# A nanobody interface on siroheme synthase

The target is siroheme synthase from Pseudomonadota, and the sequence used here may represent a single domain of the enzyme.

Target sequence: MIICIGAGPGDIGYLTQRGAELIRDADVVAGFEAVLNVVRSLIPETARVISMGYRDQVEQLDKVAVDHHAGKKCVVVFMGDIHFSGFQYLERVERACGHPVESLPGISSAQILASRAKVCFDETTFITFHRRGDLEPFKRHLVHVLQDQRNAIVIPCPWDAARSFMPWHIAKYLIEQGIPPSQPTEVWENLTRAEAEWHGTLAECAEREVSDMSIMLIRTMAPMASQIEPAP

Starting nanobody (VHH) sequence: QLQLQESGPGLVKPSETLSLTCTVSGGSISIMAYFWSWIRQPPGKGLEWIGHITYTGTSKYNPSLKNRVTISVDTSKNQFSLKLSSVTAADTAVYYCAREFQEEPDIISRGQGTLVTVSS

Numbering runs sequentially along each chain and follows no antibody scheme. The site on the target includes helical residues such as Glu33, Ala34 and Tyr89. Its loops add charged side chains (Arg55, Asp56, Arg163, Asp212) and surfaces for packing (Tyr54, Trp159, Met213).

Structures and outcomes are computed, not measured, with each effect inferred from how a model rates the predicted interface. Every round alters the parent, the best nanobody so far.

## The CDR2 loop

Round 1 changes Thr54 to Lys in CDR2, which is predicted to diminish binding. The threonine only grazes target Glu33. A lysine could in principle pair with that carboxylate, but the variant cannot be placed reliably on the target. Its long, flexible side chain may fit poorly here despite the complementary charge. The starting design remains the parent.

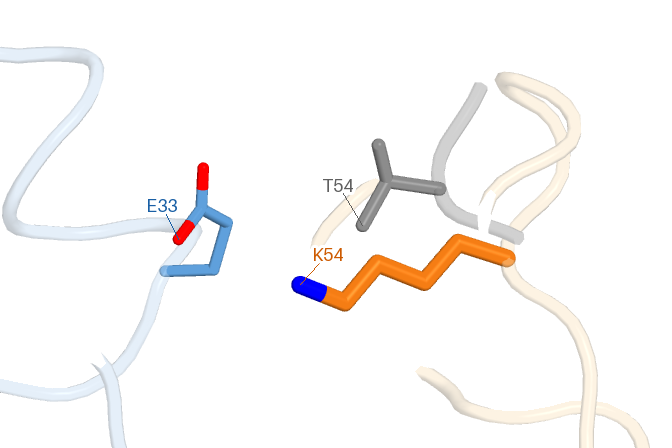
Binder Thr54 to Lys beside target Glu33, with the old side chain in gray, the new one in orange and the target in blue. Dashes in these pictures mark polar contacts in a single prediction; the text counts only contacts that most of the models share.

## The CDR3 loop

Round 2 combines Gln102 to Asn with Glu103 to Met, and predicted binding falls. In the parent, Gln102 hydrogen bonds to the backbone of target Glu33 and Ala34, while Glu103 lies against target Phe32 and Tyr89. Asparagine keeps the amide but shortens its reach, and methionine removes a charge. With no dependable structure for the variant, either could be responsible, and both are discarded.

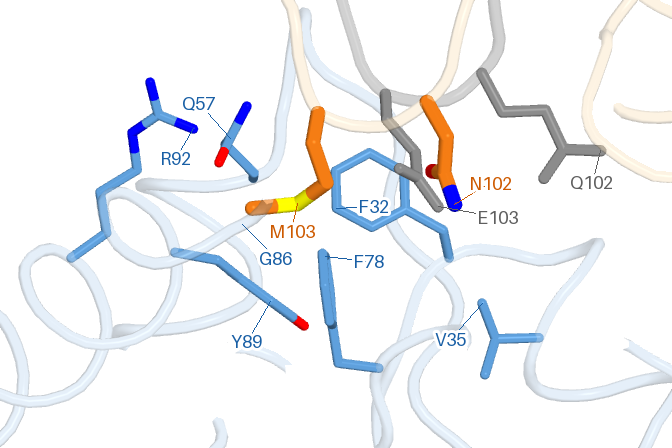
Binder Gln102 to Asn and Glu103 to Met, among target residues including Phe32, Val35 and Tyr89.

Round 3 makes the single substitution Gln102 to Ile. It too is predicted to diminish binding and is dropped. The glutamine both rests on target Ala34 and hydrogen bonds to the backbone there. Isoleucine offers nonpolar surface but no side-chain hydrogen bonds. Although its placement is uncertain, the result suggests that packing alone does not satisfy this position.

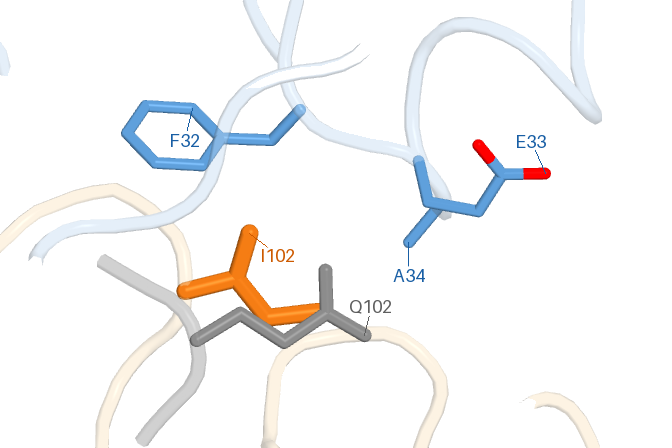
Binder Gln102 to Ile, with target Phe32, Glu33 and Ala34.

In round 4, Arg99 to Glu and Pro105 to Ile together weaken predicted binding, so the parent stands. Arg99 forms a salt bridge with target Asp212, which a glutamate would be expected to repel. Pro105 sits against target Tyr54 and may also stiffen the loop. No trustworthy pose emerges, and the two effects cannot be separated.

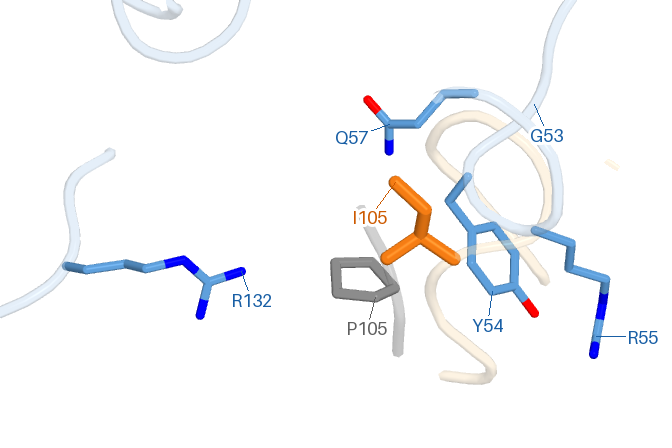
Binder Pro105 to Ile, overlaid on the parent's pose near target Gly53, Tyr54 and Arg55.

## CDR1 and CDR2 around target Glu33 and Ala34

Round 5 changes the binder's Thr54 to Val, a substitution predicted to boost binding. Valine keeps threonine's branched shape but replaces its hydroxyl with a methyl, and the glancing contact with target Glu33 becomes closer packing. Set beside the lysine result, this suggests that a compact fit matters more here than opposite charge.

Elsewhere, binder Phe101 gains contact with target Asp212, while the backbones of binder Gln1 and Glu103 lose hydrogen bonds to target Glu209 and Tyr89, respectively. This variant becomes the parent.

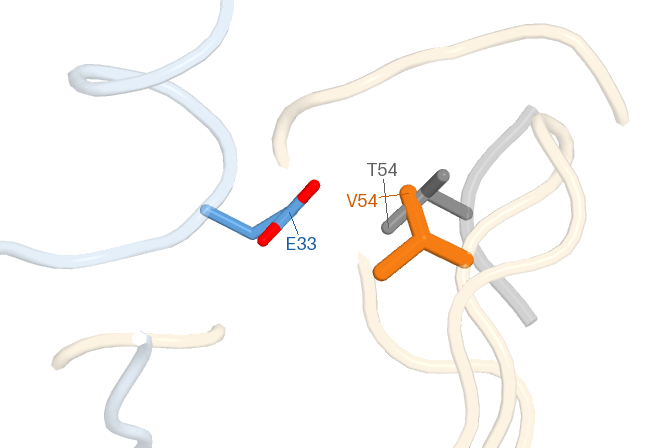
Binder Thr54 to Val next to target Glu33.

Round 6 pairs Ala33 to Phe in CDR1 with Thr58 to Val in CDR2, and predicted binding rises greatly. The alanine reaches only target Met213, whereas the phenyl ring also meets target Ala34, Met79 and Arg193. Flexible methionines and the flat end of an arginine are good neighbors for an aromatic ring. Val58 gives up the threonine's hydrogen bond to target Glu33 but stays packed against it.

Other contacts shift too. Binder Glu104 gains a hydrogen bond and packing with target His130, and binder Asp106 gains a salt bridge to target Arg132. Binder Met32 loses touch with target Asn37, as does binder Phe101 with target Pro158 and Trp159. Filling space with the ring is a plausible explanation for the gain, but neither substitution is tested alone. Both join Val54 in the new parent.

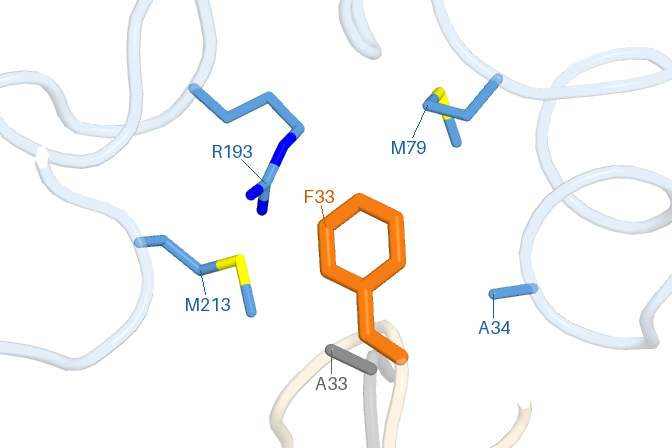
Binder Ala33 to Phe amid target Ala34, Met79, Arg193 and Met213.

## Charged and nonpolar contacts across the CDRs

Round 7 introduces Lys60 to Ser in CDR2 and Glu100 to Gln in CDR3. The pair is predicted to diminish binding sharply and is not kept. In the parent, Lys60 forms a salt bridge with target Asp56 and a hydrogen bond to the backbone of target Ser51, while Glu100 pairs with target Arg55. The variant's geometry is unresolved, but neutral side chains can preserve neither of these neighboring salt bridges.

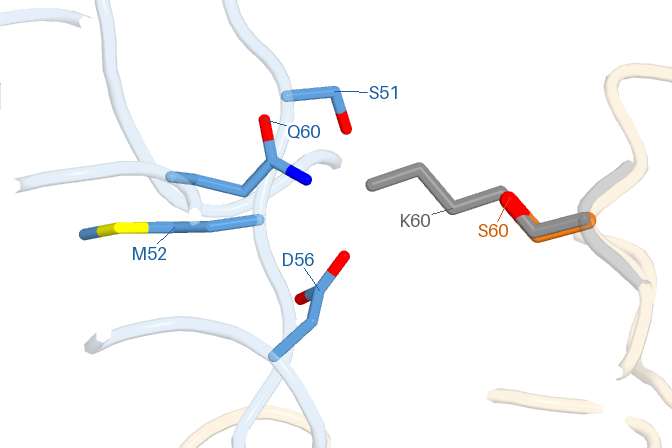
Binder Lys60 to Ser, laid onto the parent's pose, with target Ser51, Met52, Asp56 and Gln60.

In round 8, Phe101 to Ile and Pro105 to Trp in CDR3 bring a large drop in predicted binding. The original side chains rest on target Met213 and Tyr54, respectively. Isoleucine removes a flat ring, while tryptophan adds bulk and lifts proline's backbone constraint. Either might disturb the loop, though the model offers no reliable arrangement to inspect. The parent is retained.

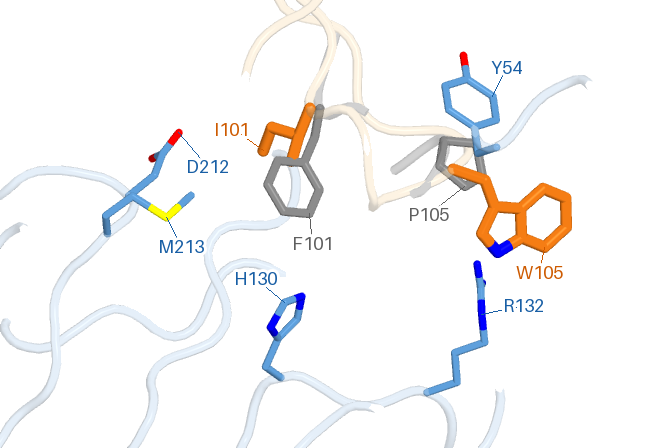
Binder Phe101 to Ile and Pro105 to Trp, superimposed on the parent's pose near target Tyr54, His130 and Met213.

Round 9 changes Met32 to Ile in CDR1, and predicted binding declines. Both side chains touch target Ala34, but isoleucine trades contact with target Val38 for Arg193. Binder Asp106 also stops packing against target Arg163. The longer, unbranched methionine may reach along the target helix more easily, and it stays.

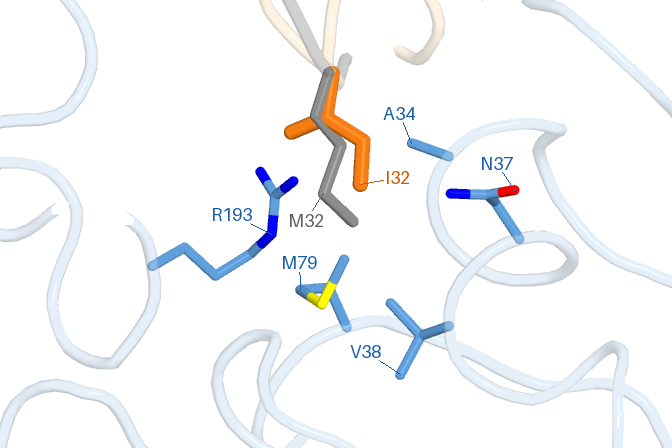
Binder Met32 to Ile, with target residues including Ala34, Val38 and Arg193.

Round 10 makes Glu100 to Asp in CDR3, which is predicted to diminish binding severely. Besides its salt bridge to target Arg55, the glutamate lies against target Tyr54 and hydrogen bonds to it. Aspartate has the same charge with one methylene fewer, yet the variant finds no convincing pose. Reach therefore appears to matter, and Glu100 is kept.

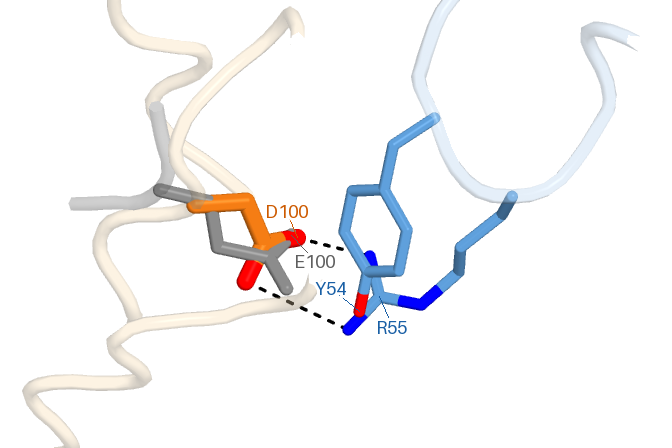
Binder Glu100 to Asp beside target Tyr54 and Arg55.

With Ile107 to Leu in CDR3, round 11 gives much weaker predicted binding. Isoleucine covers target Pro158 and Trp159, whereas leucine keeps only Trp159. Binder Phe33, Phe101 and Gln102 also lose packing with target Arg193, Met213 and Ala34, respectively. New contacts from binder Phe101 to target His130 and binder Glu104 to target Arg132 apparently do not compensate. Moving one branch point seems to alter how the whole nanobody sits, and the parent is unchanged.

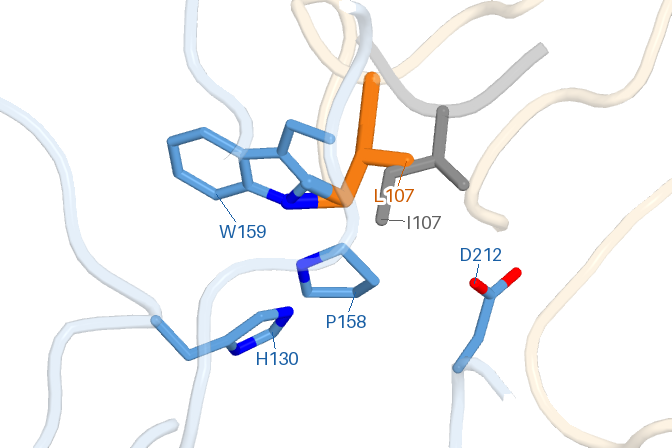
Binder Ile107 to Leu near target His130, Pro158, Trp159 and Asp212.

Round 12 combines Lys60 to Asn in CDR2 with Arg99 to Lys in CDR3. Predicted binding falls steeply, and neither is carried forward. Lys99 preserves the salt bridge to target Asp212, but Asn60 merely brushes target Asp56 and loses the hydrogen bond to target Ser51. Among other shifts, binder Glu103 and Glu104 lose hydrogen bonds to target Tyr89 and His130, although Glu104 gains a salt bridge to target Arg132. The contacts point toward binder position 60 without isolating it.

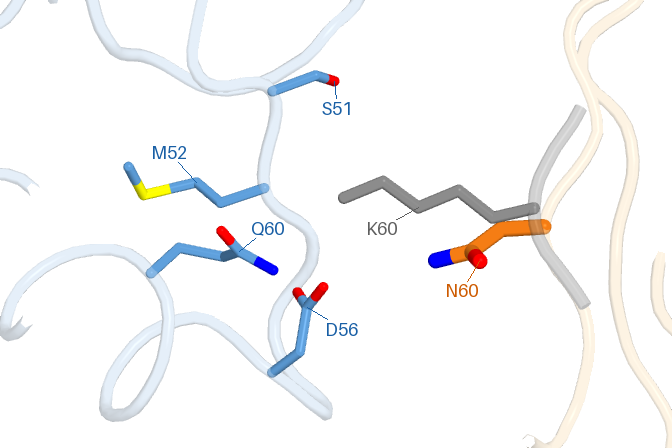
Binder Lys60 to Asn, with target Ser51, Met52, Asp56 and Gln60.

## CDR3 against the target's loops and backbone

Round 13 changes Phe101 to Asp and Asp106 to Leu, which together are predicted to diminish binding greatly. In the parent, Phe101 lies on target Met213, and Asp106 forms salt bridges with target Arg132 and Arg163. The variant cannot be positioned with confidence, but it puts charge at a nonpolar contact and removes it from an ionic one. Either mismatch could explain the loss, and the parent stands.

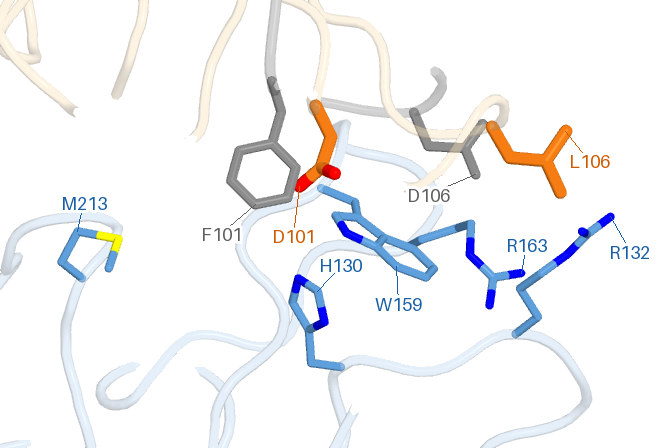
Binder Phe101 to Asp and Asp106 to Leu, with target residues including Arg132, Arg163 and Met213.

In round 14, Gln102 to Arg strongly reduces predicted binding and is set aside. Arginine can donate hydrogen bonds, but it is longer than glutamine and positively charged, and its pose remains uncertain. Together with the asparagine and isoleucine variants, it suggests that the backbone of target Glu33 and Ala34 suits a neutral amide of glutamine's length.

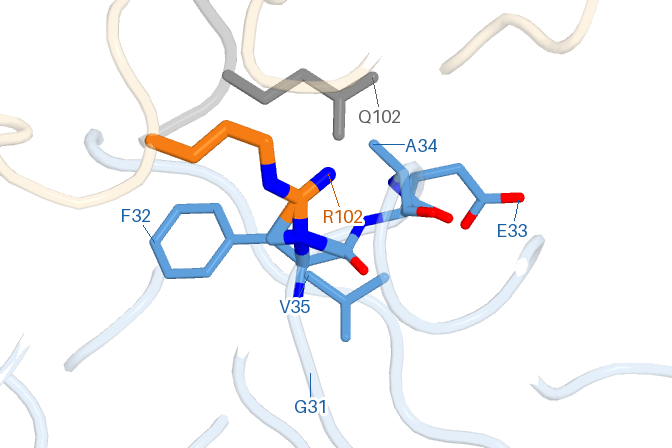
Binder Gln102 to Arg beside the target segment from Gly31 to Val35.

## The whole interface

The best design is the parent from round 6, carrying Ala33 to Phe, Thr54 to Val and Thr58 to Val. It is predicted to bind far better than the starting nanobody, with moderate confidence in the modelled interface.

Final sequence: QLQLQESGPGLVKPSETLSLTCTVSGGSISIMFYFWSWIRQPPGKGLEWIGHIVYTGVSKYNPSLKNRVTISVDTSKNQFSLKLSSVTAADTAVYYCAREFQEEPDIISRGQGTLVTVSS

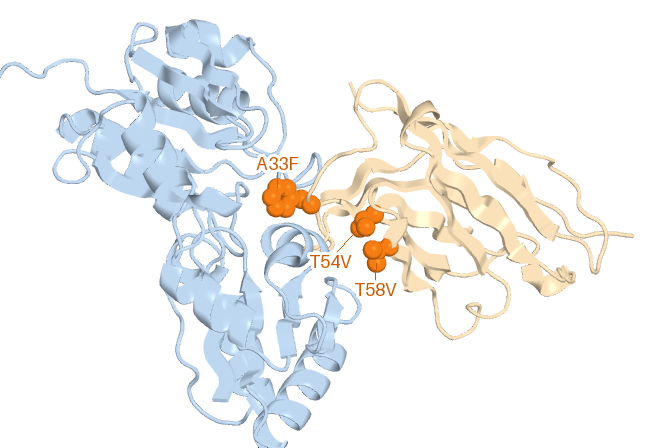
The final complex, with the target in pale blue, the binder in pale orange and side chains that differ from the start as orange spheres.

The predictions favor a compact valine at binder position 54, against target Glu33. They also favor, as a pair, valine at binder position 58 and an aromatic ring at 33 that reaches target Met79 and Met213.

The favored polar contacts match both charge and length. Binder Lys60 faces target Asp56, Arg99 faces target Asp212, Glu100 faces target Arg55, and Asp106 faces target Arg132 and Arg163, while Gln102 bonds to the target backbone. Binder Met32, Phe101, Pro105 and Ile107 supply nonpolar packing. The evidence for keeping a residue is most direct at binder positions 32, 100, 102 and 107, each of which is changed alone.

The predictions disfavor lysine at binder position 54, neutralizing or reversing the salt-bridging charges, and reshaping CDR3, where even shortening Glu100 or moving the branch of Ile107 carries a large computed cost.